Interviewer: How does a small protein grip a surface where oily side chains lie among lysines and glutamates, covering the first without stranding the charges away from water? That is the problem at this site on 8-oxo-dGTP diphosphatase, and we begin with a helical minibinder of 94 residues.

The target: MKRLHIVAAIILNAEKSQVFITKRPDKVHKGGFWEFPGGKVEAGESAEQALIRELNEEIGINSTELDIFESLSHDYPDKSLYFDFFTVTQFDNQPYGKEGQEGLWVSISSLKEYEFPEANVPVLNKVVEQFSS

The starting design: GLSKKSQEVLKEFKKLYEKNKKELEKKFPNVDFKKILEGFEELLKLFEEKKDEGIEKALDEAFDKVYEKMNEDQKKAFRFMYYPFYLLVLLFFN

Predicted structure:
């Protein structure tokens, strides 16, 4: 079965009161929506290795602790689309939009005020539910 | 015509559209989704012309060519629906 595996990070500050999110410019074909940083798991990588690589490439951090938060799958007759979302609470450096994207620390209480793709709503709800003080 | 893989991508994408139709029409009430789906079909035709030069590059170029012809309401809906479409192309062509 052919599988496409996507990983993404819910990057939390030390207090777990804020999450770091990114937004591509509106003129880029994927732009105009906020997203959790991440990307595709490549051949020969674990999910964790892929996420560590993607976070360094996209937002300039070196992640040292990743915990699985949510997994989702969408199955087709001979193919599968699979997502792993990790919480990331320990990392070196400060995150920023290394690839030219906008980057922002957002309070958990305000997270739903930001426009995300519809597919992210279940994960977004779980983040708010779990980390709201 | 479209290749067999592209026909499968389009078929699965139309199923996803039908599953979410009410929510999409509510979010984009001024959009004719028949034209949006025709746009994704055209995107696939353009993608196939250049896919051997790199799947991601071919998708980006095809997206831009279709997107530039759309009005602002169509552009918003097209962008909103693109990521699931993009993932389907990667799934079927990688």
């Amino acid at each position: 079965m052919k599988r496409l595996h996507i990983v993404a990070a819910i990057i939390l500050n030390a207090e777990k009161s804020q999450v770091f999110i990114t937004k591509r410019p509106d003129k880029v074909h994927k732009g105009g929506f906020w997203e959790f940083p991440g990307g595709k798991v490549e051949a020969g990588e674990s999910a964790e290795q892929a996420l560590i690589r993607e976070l360094n490439e996209e937002i300039g951090i070196n992640s040292t602790e990743l915990d699985i938060f949510e997994s989702l799958s969408h199955d087709y007759p001979d193919k599968s689309l699979y997502f792993d979302f990790f919480t990331v609470t320990q990392f070196d450096n400060q995150p920023y939009g290394k690839e030219g994207q906008e980057g922002l620390w957002v309070s958990i209480s305000s997270l739903k005020e930001y426009e995300f793709p519809e597919a992210n709503v279940p994960v977004l709800n779980k983040v708010v539910e779990q980390f709201s003080s | 015509g479209l290749s067999k893989k592209s026909q499968e991508v389009l078929k699965e994408f139309k199923k996803l559209y039908e599953k979410n139709k009410k929510e999409l029409e509510k979010k984009f009430p001024n959009v004719d989704f028949k034209k949006i789906l025709e746009g994704f079909e055209e995107l696939l035709k353009l993608f196939e012309e250049k896919k051997d030069e790199g799947i991601e590059k071919a998708l980006d170029e095809a997206f831009d060519k279709v997107y530039e012809k759309m009005n602002e309401d169509q552009k918003k809906a097209f962008r909103f629906m693109y990521y699931p479409f993009y993932l389907l192309v990667l799934l079927f062509f990688n």

Designer: Every structure and binding effect we discuss is computed, not measured. At the start, the binder's fourth helix supplies most of the interface. Its Phe80 rests against target Phe33, Pro117 and Glu118, while its Leu87, Leu88, Leu90 and Leu91 lie across the target's strands. The first and third helices add contacts, including a salt bridge from binder Lys27 to target Glu115.

Interviewer: Each variant is compared with the working design, our best so far. What does R79M+L91G do?

Designer: It is predicted to weaken binding. Binder Arg79 originally hydrogen-bonds to the backbone of target Gly31, and binder Leu91 nestles against target Tyr76, Lys79 and Ser80. The variant cannot be placed reliably on the target. Glycine removes a side chain and tends to loosen helices, but this pair cannot tell us which swap is responsible.

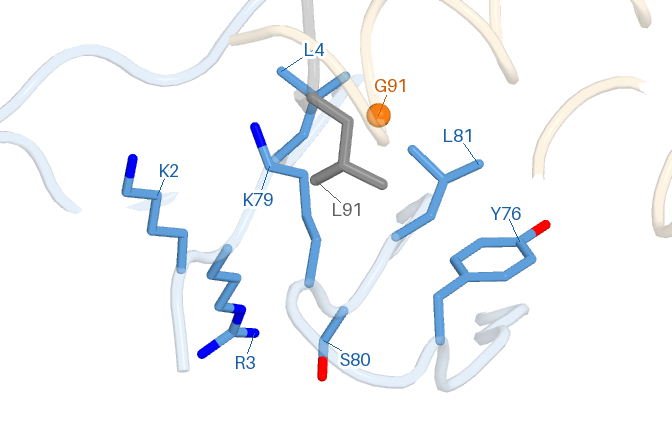
The L91G swap, with the old side chain in gray, the new residue in orange and target residues, including Tyr76, Lys79 and Ser80, in blue. In every panel, a dashed line is a polar contact in that particular model; the discussion ignores those that don't recur across predictions.

Interviewer: And R79A alone?

Designer: That is predicted to be neutral. The hydrogen bond to target Gly31 gives way to contact with target Lys30. The arginine seems dispensable, which casts suspicion on the glycine in the previous pair. We keep the starting design.

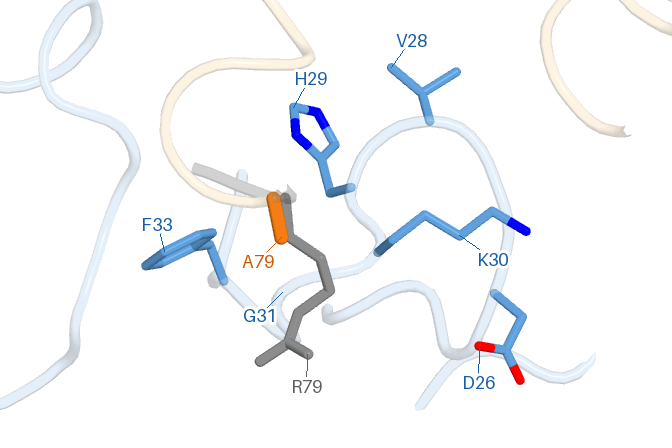
R79A beside target Lys30 and Gly31.

Interviewer: What about L91Q+N94D?

Designer: This variant is expected to be a weaker binder. It makes binder Leu91 polar and puts an acid in place of the terminal Asn94, which has a backbone hydrogen bond to target Lys2. No trustworthy bound arrangement emerges, so lost hydrophobic contact is only a plausible explanation.

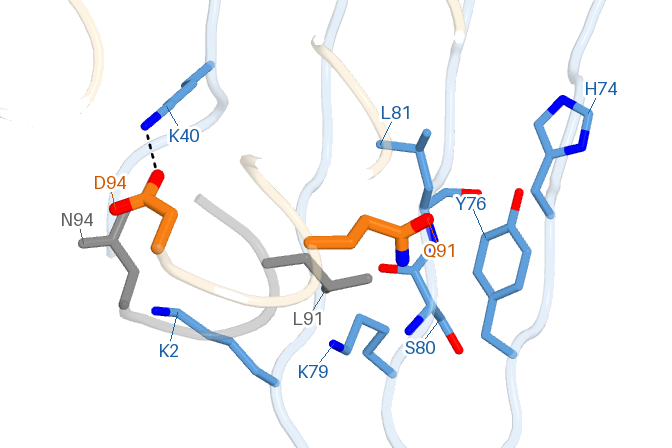
L91Q+N94D with target Lys2, Tyr76, Lys79 and Ser80.

Interviewer: How does Y67K+F80Y fare?

Designer: Predicted binding is essentially unchanged, so neither swap stays. Tyr67, on the binder's third helix, only grazes target Asp26, and the lysine finds no lasting partner. Binder Tyr80 keeps the ring's contacts with target Phe33, Pro117 and Glu118, and adds a hydrogen bond to that glutamate's backbone. Another aromatic seems tolerable there, at least in this pair.

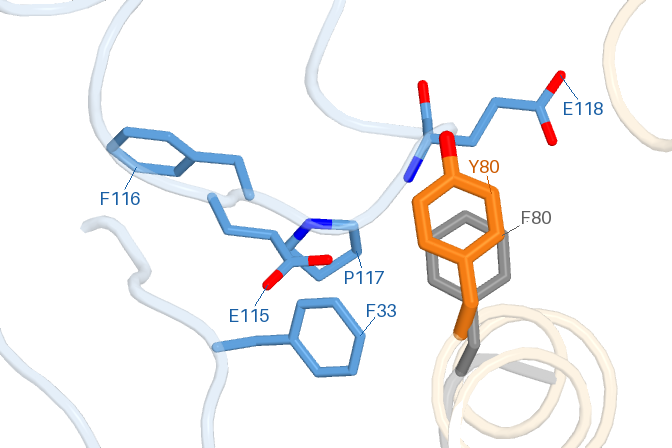
F80Y among target Phe33, Pro117 and Glu118.

Interviewer: What happens with F92K?

Designer: It is a predicted loss. Binder Phe92, near the end of the fourth helix, leans on target Lys79, and with lysine there the binder's placement becomes uncertain. Repulsion between the two positive charges may contribute.

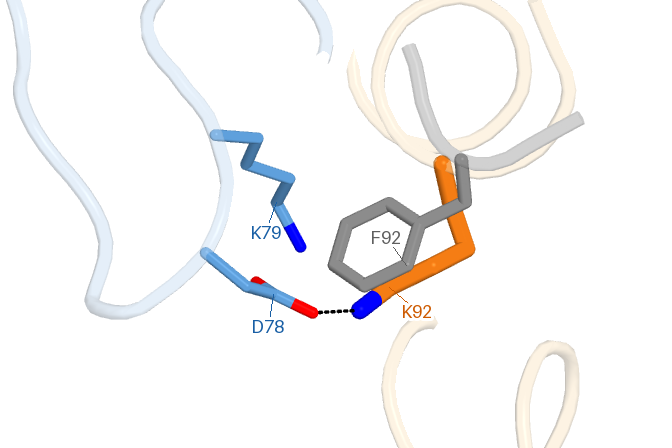
F92K near target Asp78 and Lys79.

Interviewer: And P84N?

Designer: That swap is predicted to boost binding greatly, and it enters the working design. Binder Pro84 has no persistent target contact, whereas asparagine hydrogen-bonds to target Glu118 and touches Ala119. The same glutamate gains a hydrogen bond from binder Asn20 and a backbone-to-backbone one with binder Phe80, while binder Arg79 reaches target Phe33. Proline lacks the amide hydrogen that helices rely on, so removing it from the fourth helix may matter as much as adding asparagine.

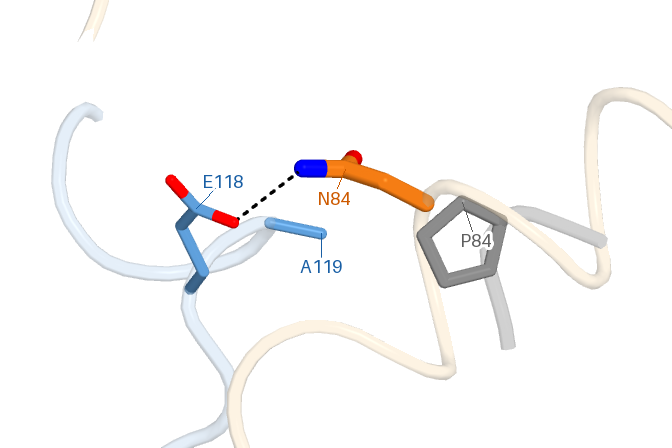
P84N beside target Glu118 and Ala119.

Interviewer: On that background, what does R79M+N94Q do?

Designer: It is predicted to be beneficial, and both swaps carry forward. Binder Arg79 lies against target Lys30 and Phe33, while methionine meets His29 and Phe33. Binder Gln94 retains the backbone hydrogen bond to target Lys2. An uncharged, flexible side chain may suit those target rings, but neither swap is isolated, so the credit belongs to the pair.

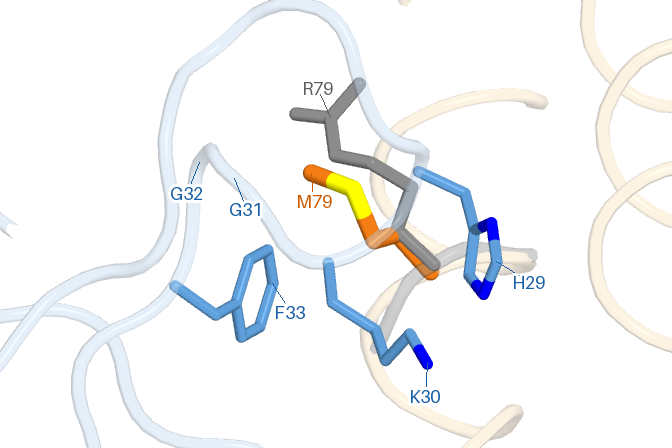
R79M with target His29, Lys30 and Phe33.

Interviewer: What about F92D?

Designer: It is predicted to diminish binding. Aspartate stays against target Lys79, now in a salt bridge, and makes a backbone hydrogen bond to target Lys2. However, binder Gln94 loses its own bond to that lysine, and binder Lys5 brings a like charge near it. The new attractions apparently fail to cover the costs.

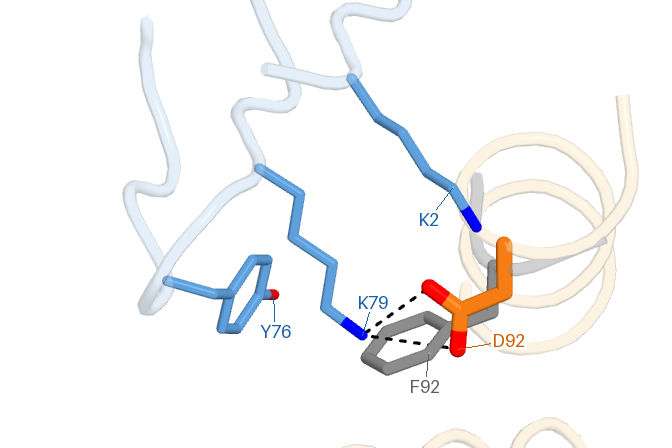
F92D with target Lys2, Tyr76 and Lys79.

Interviewer: And L24K, on the first helix?

Designer: This variant is expected to be a stronger binder and becomes the working design. Binder Leu24 touches target Glu118. Lysine keeps that contact and adds a salt bridge, plausibly a better match for an acidic neighbor. Binder Phe63 and Asp64 also engage target Lys30, the latter through a salt bridge. The predicted gain comes despite binder Asn20 losing its hydrogen bond, binder Phe80 leaving target Phe116, and binder Lys5 approaching target Lys2.

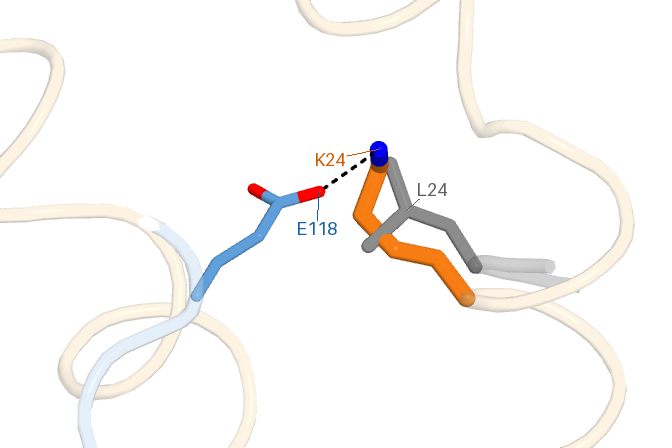
L24K beside target Glu118.

Interviewer: How does F80L compare?

Designer: It brings a large predicted loss. Binder Phe80 now spans target Phe33, Pro117, Glu118 and Val121. Leucine preserves the backbone hydrogen bond but no longer reaches the proline or the valine. Being hydrophobic seems insufficient here without the breadth of a ring.

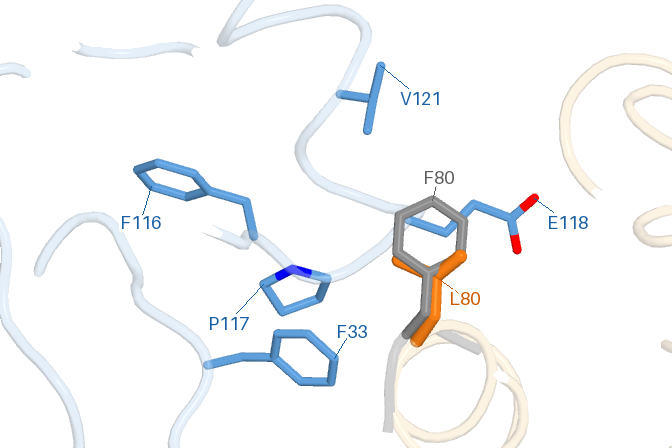
F80L among target Phe33, Pro117, Glu118 and Val121.

Interviewer: What does M81Q do?

Designer: It is predicted to be deleterious. Both side chains merely brush target Glu118, and binder Asn84 even regains a hydrogen bond to it that the working design now lacks. The contacts do not explain this result.

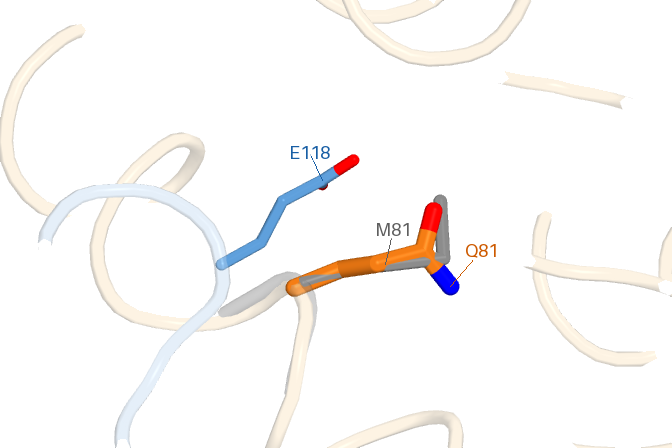
M81Q near target Glu118.

Interviewer: And F80D?

Designer: That variant is expected to be a far weaker binder. The ring's contacts and the backbone hydrogen bond vanish, leaving a negative charge near target Glu118. Binder Glu23 also comes close to that glutamate, binder Lys24 stops nestling against it, and binder Lys27 loses its salt bridge to target Glu115. Repulsion probably compounds the loss of the ring.

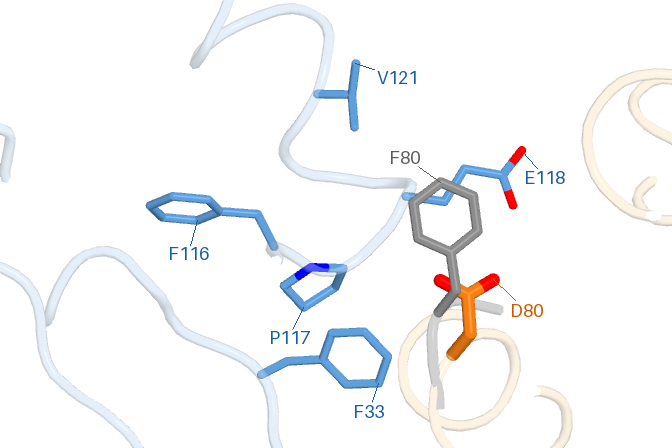
F80D with target Phe33, Pro117, Glu118 and Val121.

Interviewer: What does F92D do now that the binder carries Lys24?

Designer: This time it is predicted to be neutral, and it is not kept. Aspartate replaces the ring's contact with a salt bridge to target Lys79, and again makes a backbone hydrogen bond to target Lys2. The binder's first helix gains contacts with target Lys79 and His74 but loses the bridge to Glu115, while binder Leu90 and Leu91 slip off target Leu4 and Tyr76, respectively. These changes seem to cancel, so a swap's effect can depend on its background.

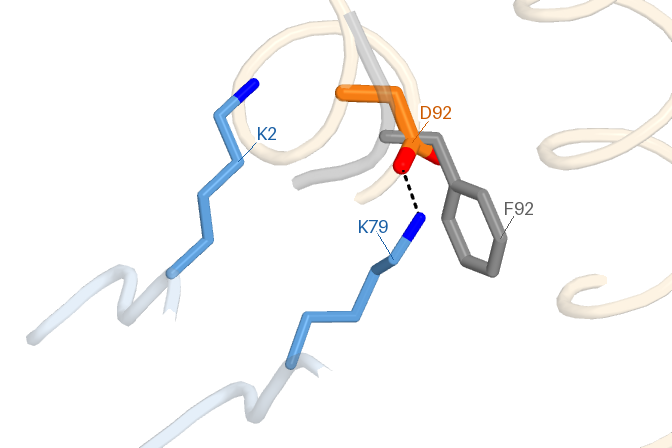
F92D beside target Lys2 and Lys79.

Interviewer: What about K75H+L91F?

Designer: The pair is predicted to weaken binding sharply. Neither residue at binder position 75 holds a target contact. Binder Leu91 fits against target Arg3, Tyr76, Lys79 and Ser80, and phenylalanine trades Arg3 for Leu4 and Leu81. Meanwhile, binder Leu90 and Leu87 lose their contacts with those same target leucines, as though the ring displaces its neighbors.

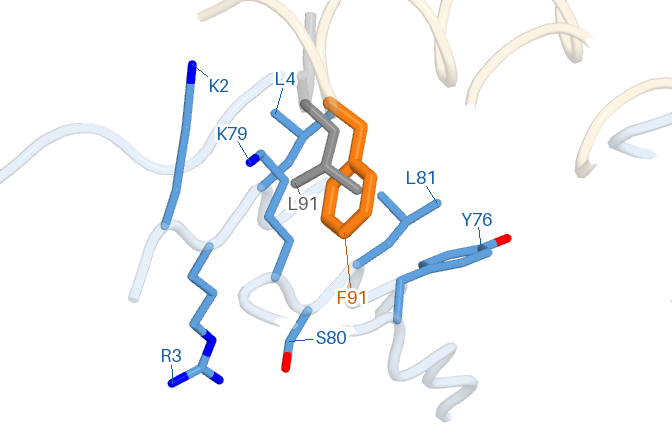
L91F, from the paired variant, with target Leu4, Tyr76, Lys79, Ser80 and Leu81.

Interviewer: And L91F by itself?

Designer: It too is a large predicted loss, so the histidine is not needed to explain the previous result. The ring again leaves target Arg3 and reaches target Leu81, which binder Leu87 gives up. The salt bridge from binder Lys27 also disappears. I infer that phenylalanine is too bulky for the helix to sit as before.

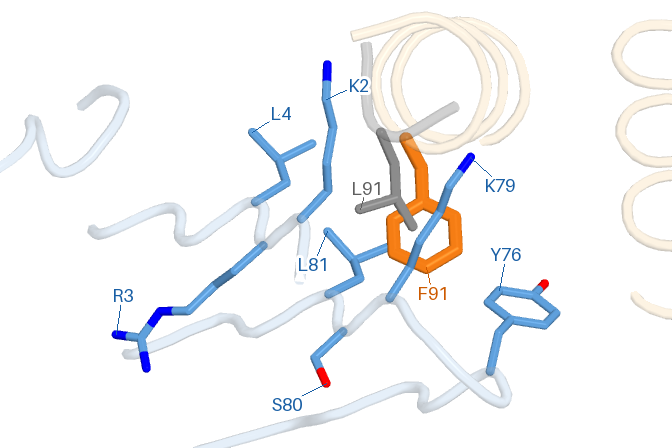
L91F alone with target Tyr76, Lys79, Ser80 and Leu81.

Interviewer: How does N84L fare?

Designer: Predicted binding stays about the same, and asparagine remains. Leucine touches target His74 instead of Ala119, with other contacts gained and lost around the interface. Since such different side chains serve about equally, the earlier predicted gain at binder position 84 probably owes much to removing proline.

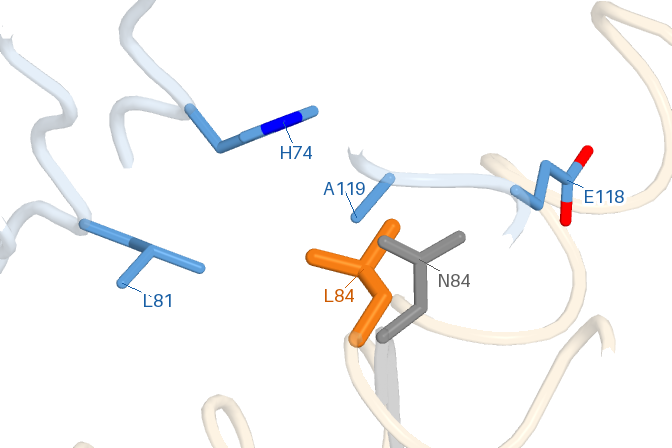
N84L among target His74, Leu81, Glu118 and Ala119.

Interviewer: What happens with L91E?

Designer: It is predicted to be strongly deleterious. Glutamate touches target Lys79 and Leu81, forms no salt bridge, and gives up leucine's contacts with target Arg3, Tyr76 and Ser80. Binder Phe63 and Asp64 also let go of target Lys30. A carboxylate is costly to remove from water, and nearby positive charges apparently do not compensate.

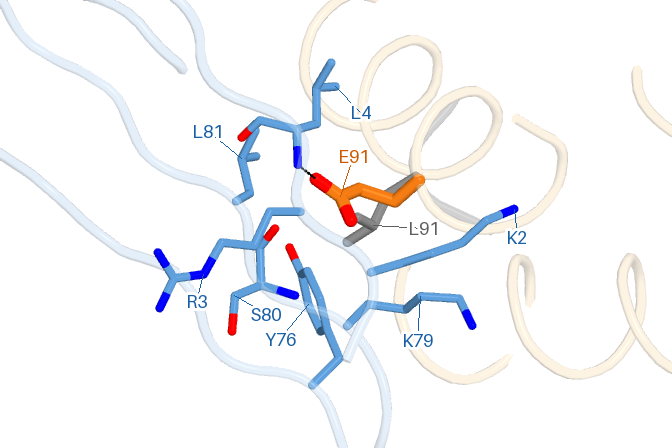
L91E with target Arg3, Tyr76, Lys79, Ser80 and Leu81.

Interviewer: Which design comes out best overall?

Designer: The one carrying L24K+R79M+P84N+N94Q. It is expected to be a much stronger binder than the start, and its interface is modelled with confidence.

Its sequence: GLSKKSQEVLKEFKKLYEKNKKEKEKKFPNVDFKKILEGFEELLKLFEEKKDEGIEKALDEAFDKVYEKMNEDQKKAFMFMYYNFYLLVLLFFQ

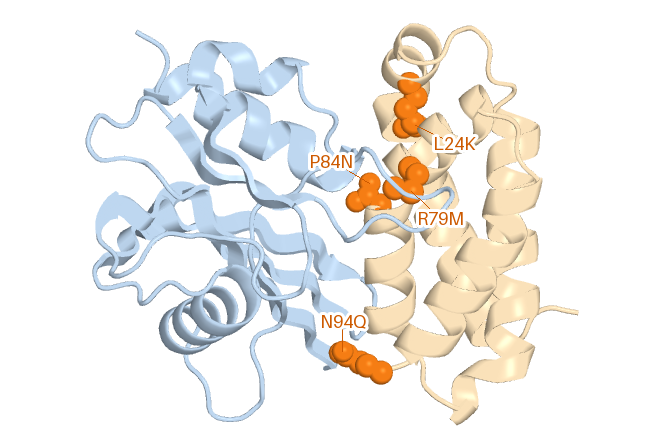
The whole final complex, with the target pale blue, the binder pale orange and the side chains that differ from the start as orange spheres.

Interviewer: So what does this target want from a binder?

Designer: The predictions favor a fourth helix with closely fitted hydrophobic side chains. Binder position 80 calls for an aromatic ring against target Phe33, Pro117 and Val121, and position 91 for leucine against target Arg3, Tyr76, Lys79 and Ser80. Between them, binder Leu87 covers target Ile6, Leu81 and Phe83, although no swap tests it. Asparagine or leucine serves at binder position 84.

Around that core, they favor binder Lys24 opposite target Glu118, binder Met79 together with Gln94, and keeping binder Met81 and Phe92. They argue against proline at binder position 84, leucine or aspartate at 80, a bulky ring or an acid at 91, and lysine at 92. Added charge pairs look most useful when the hydrophobic fit is preserved.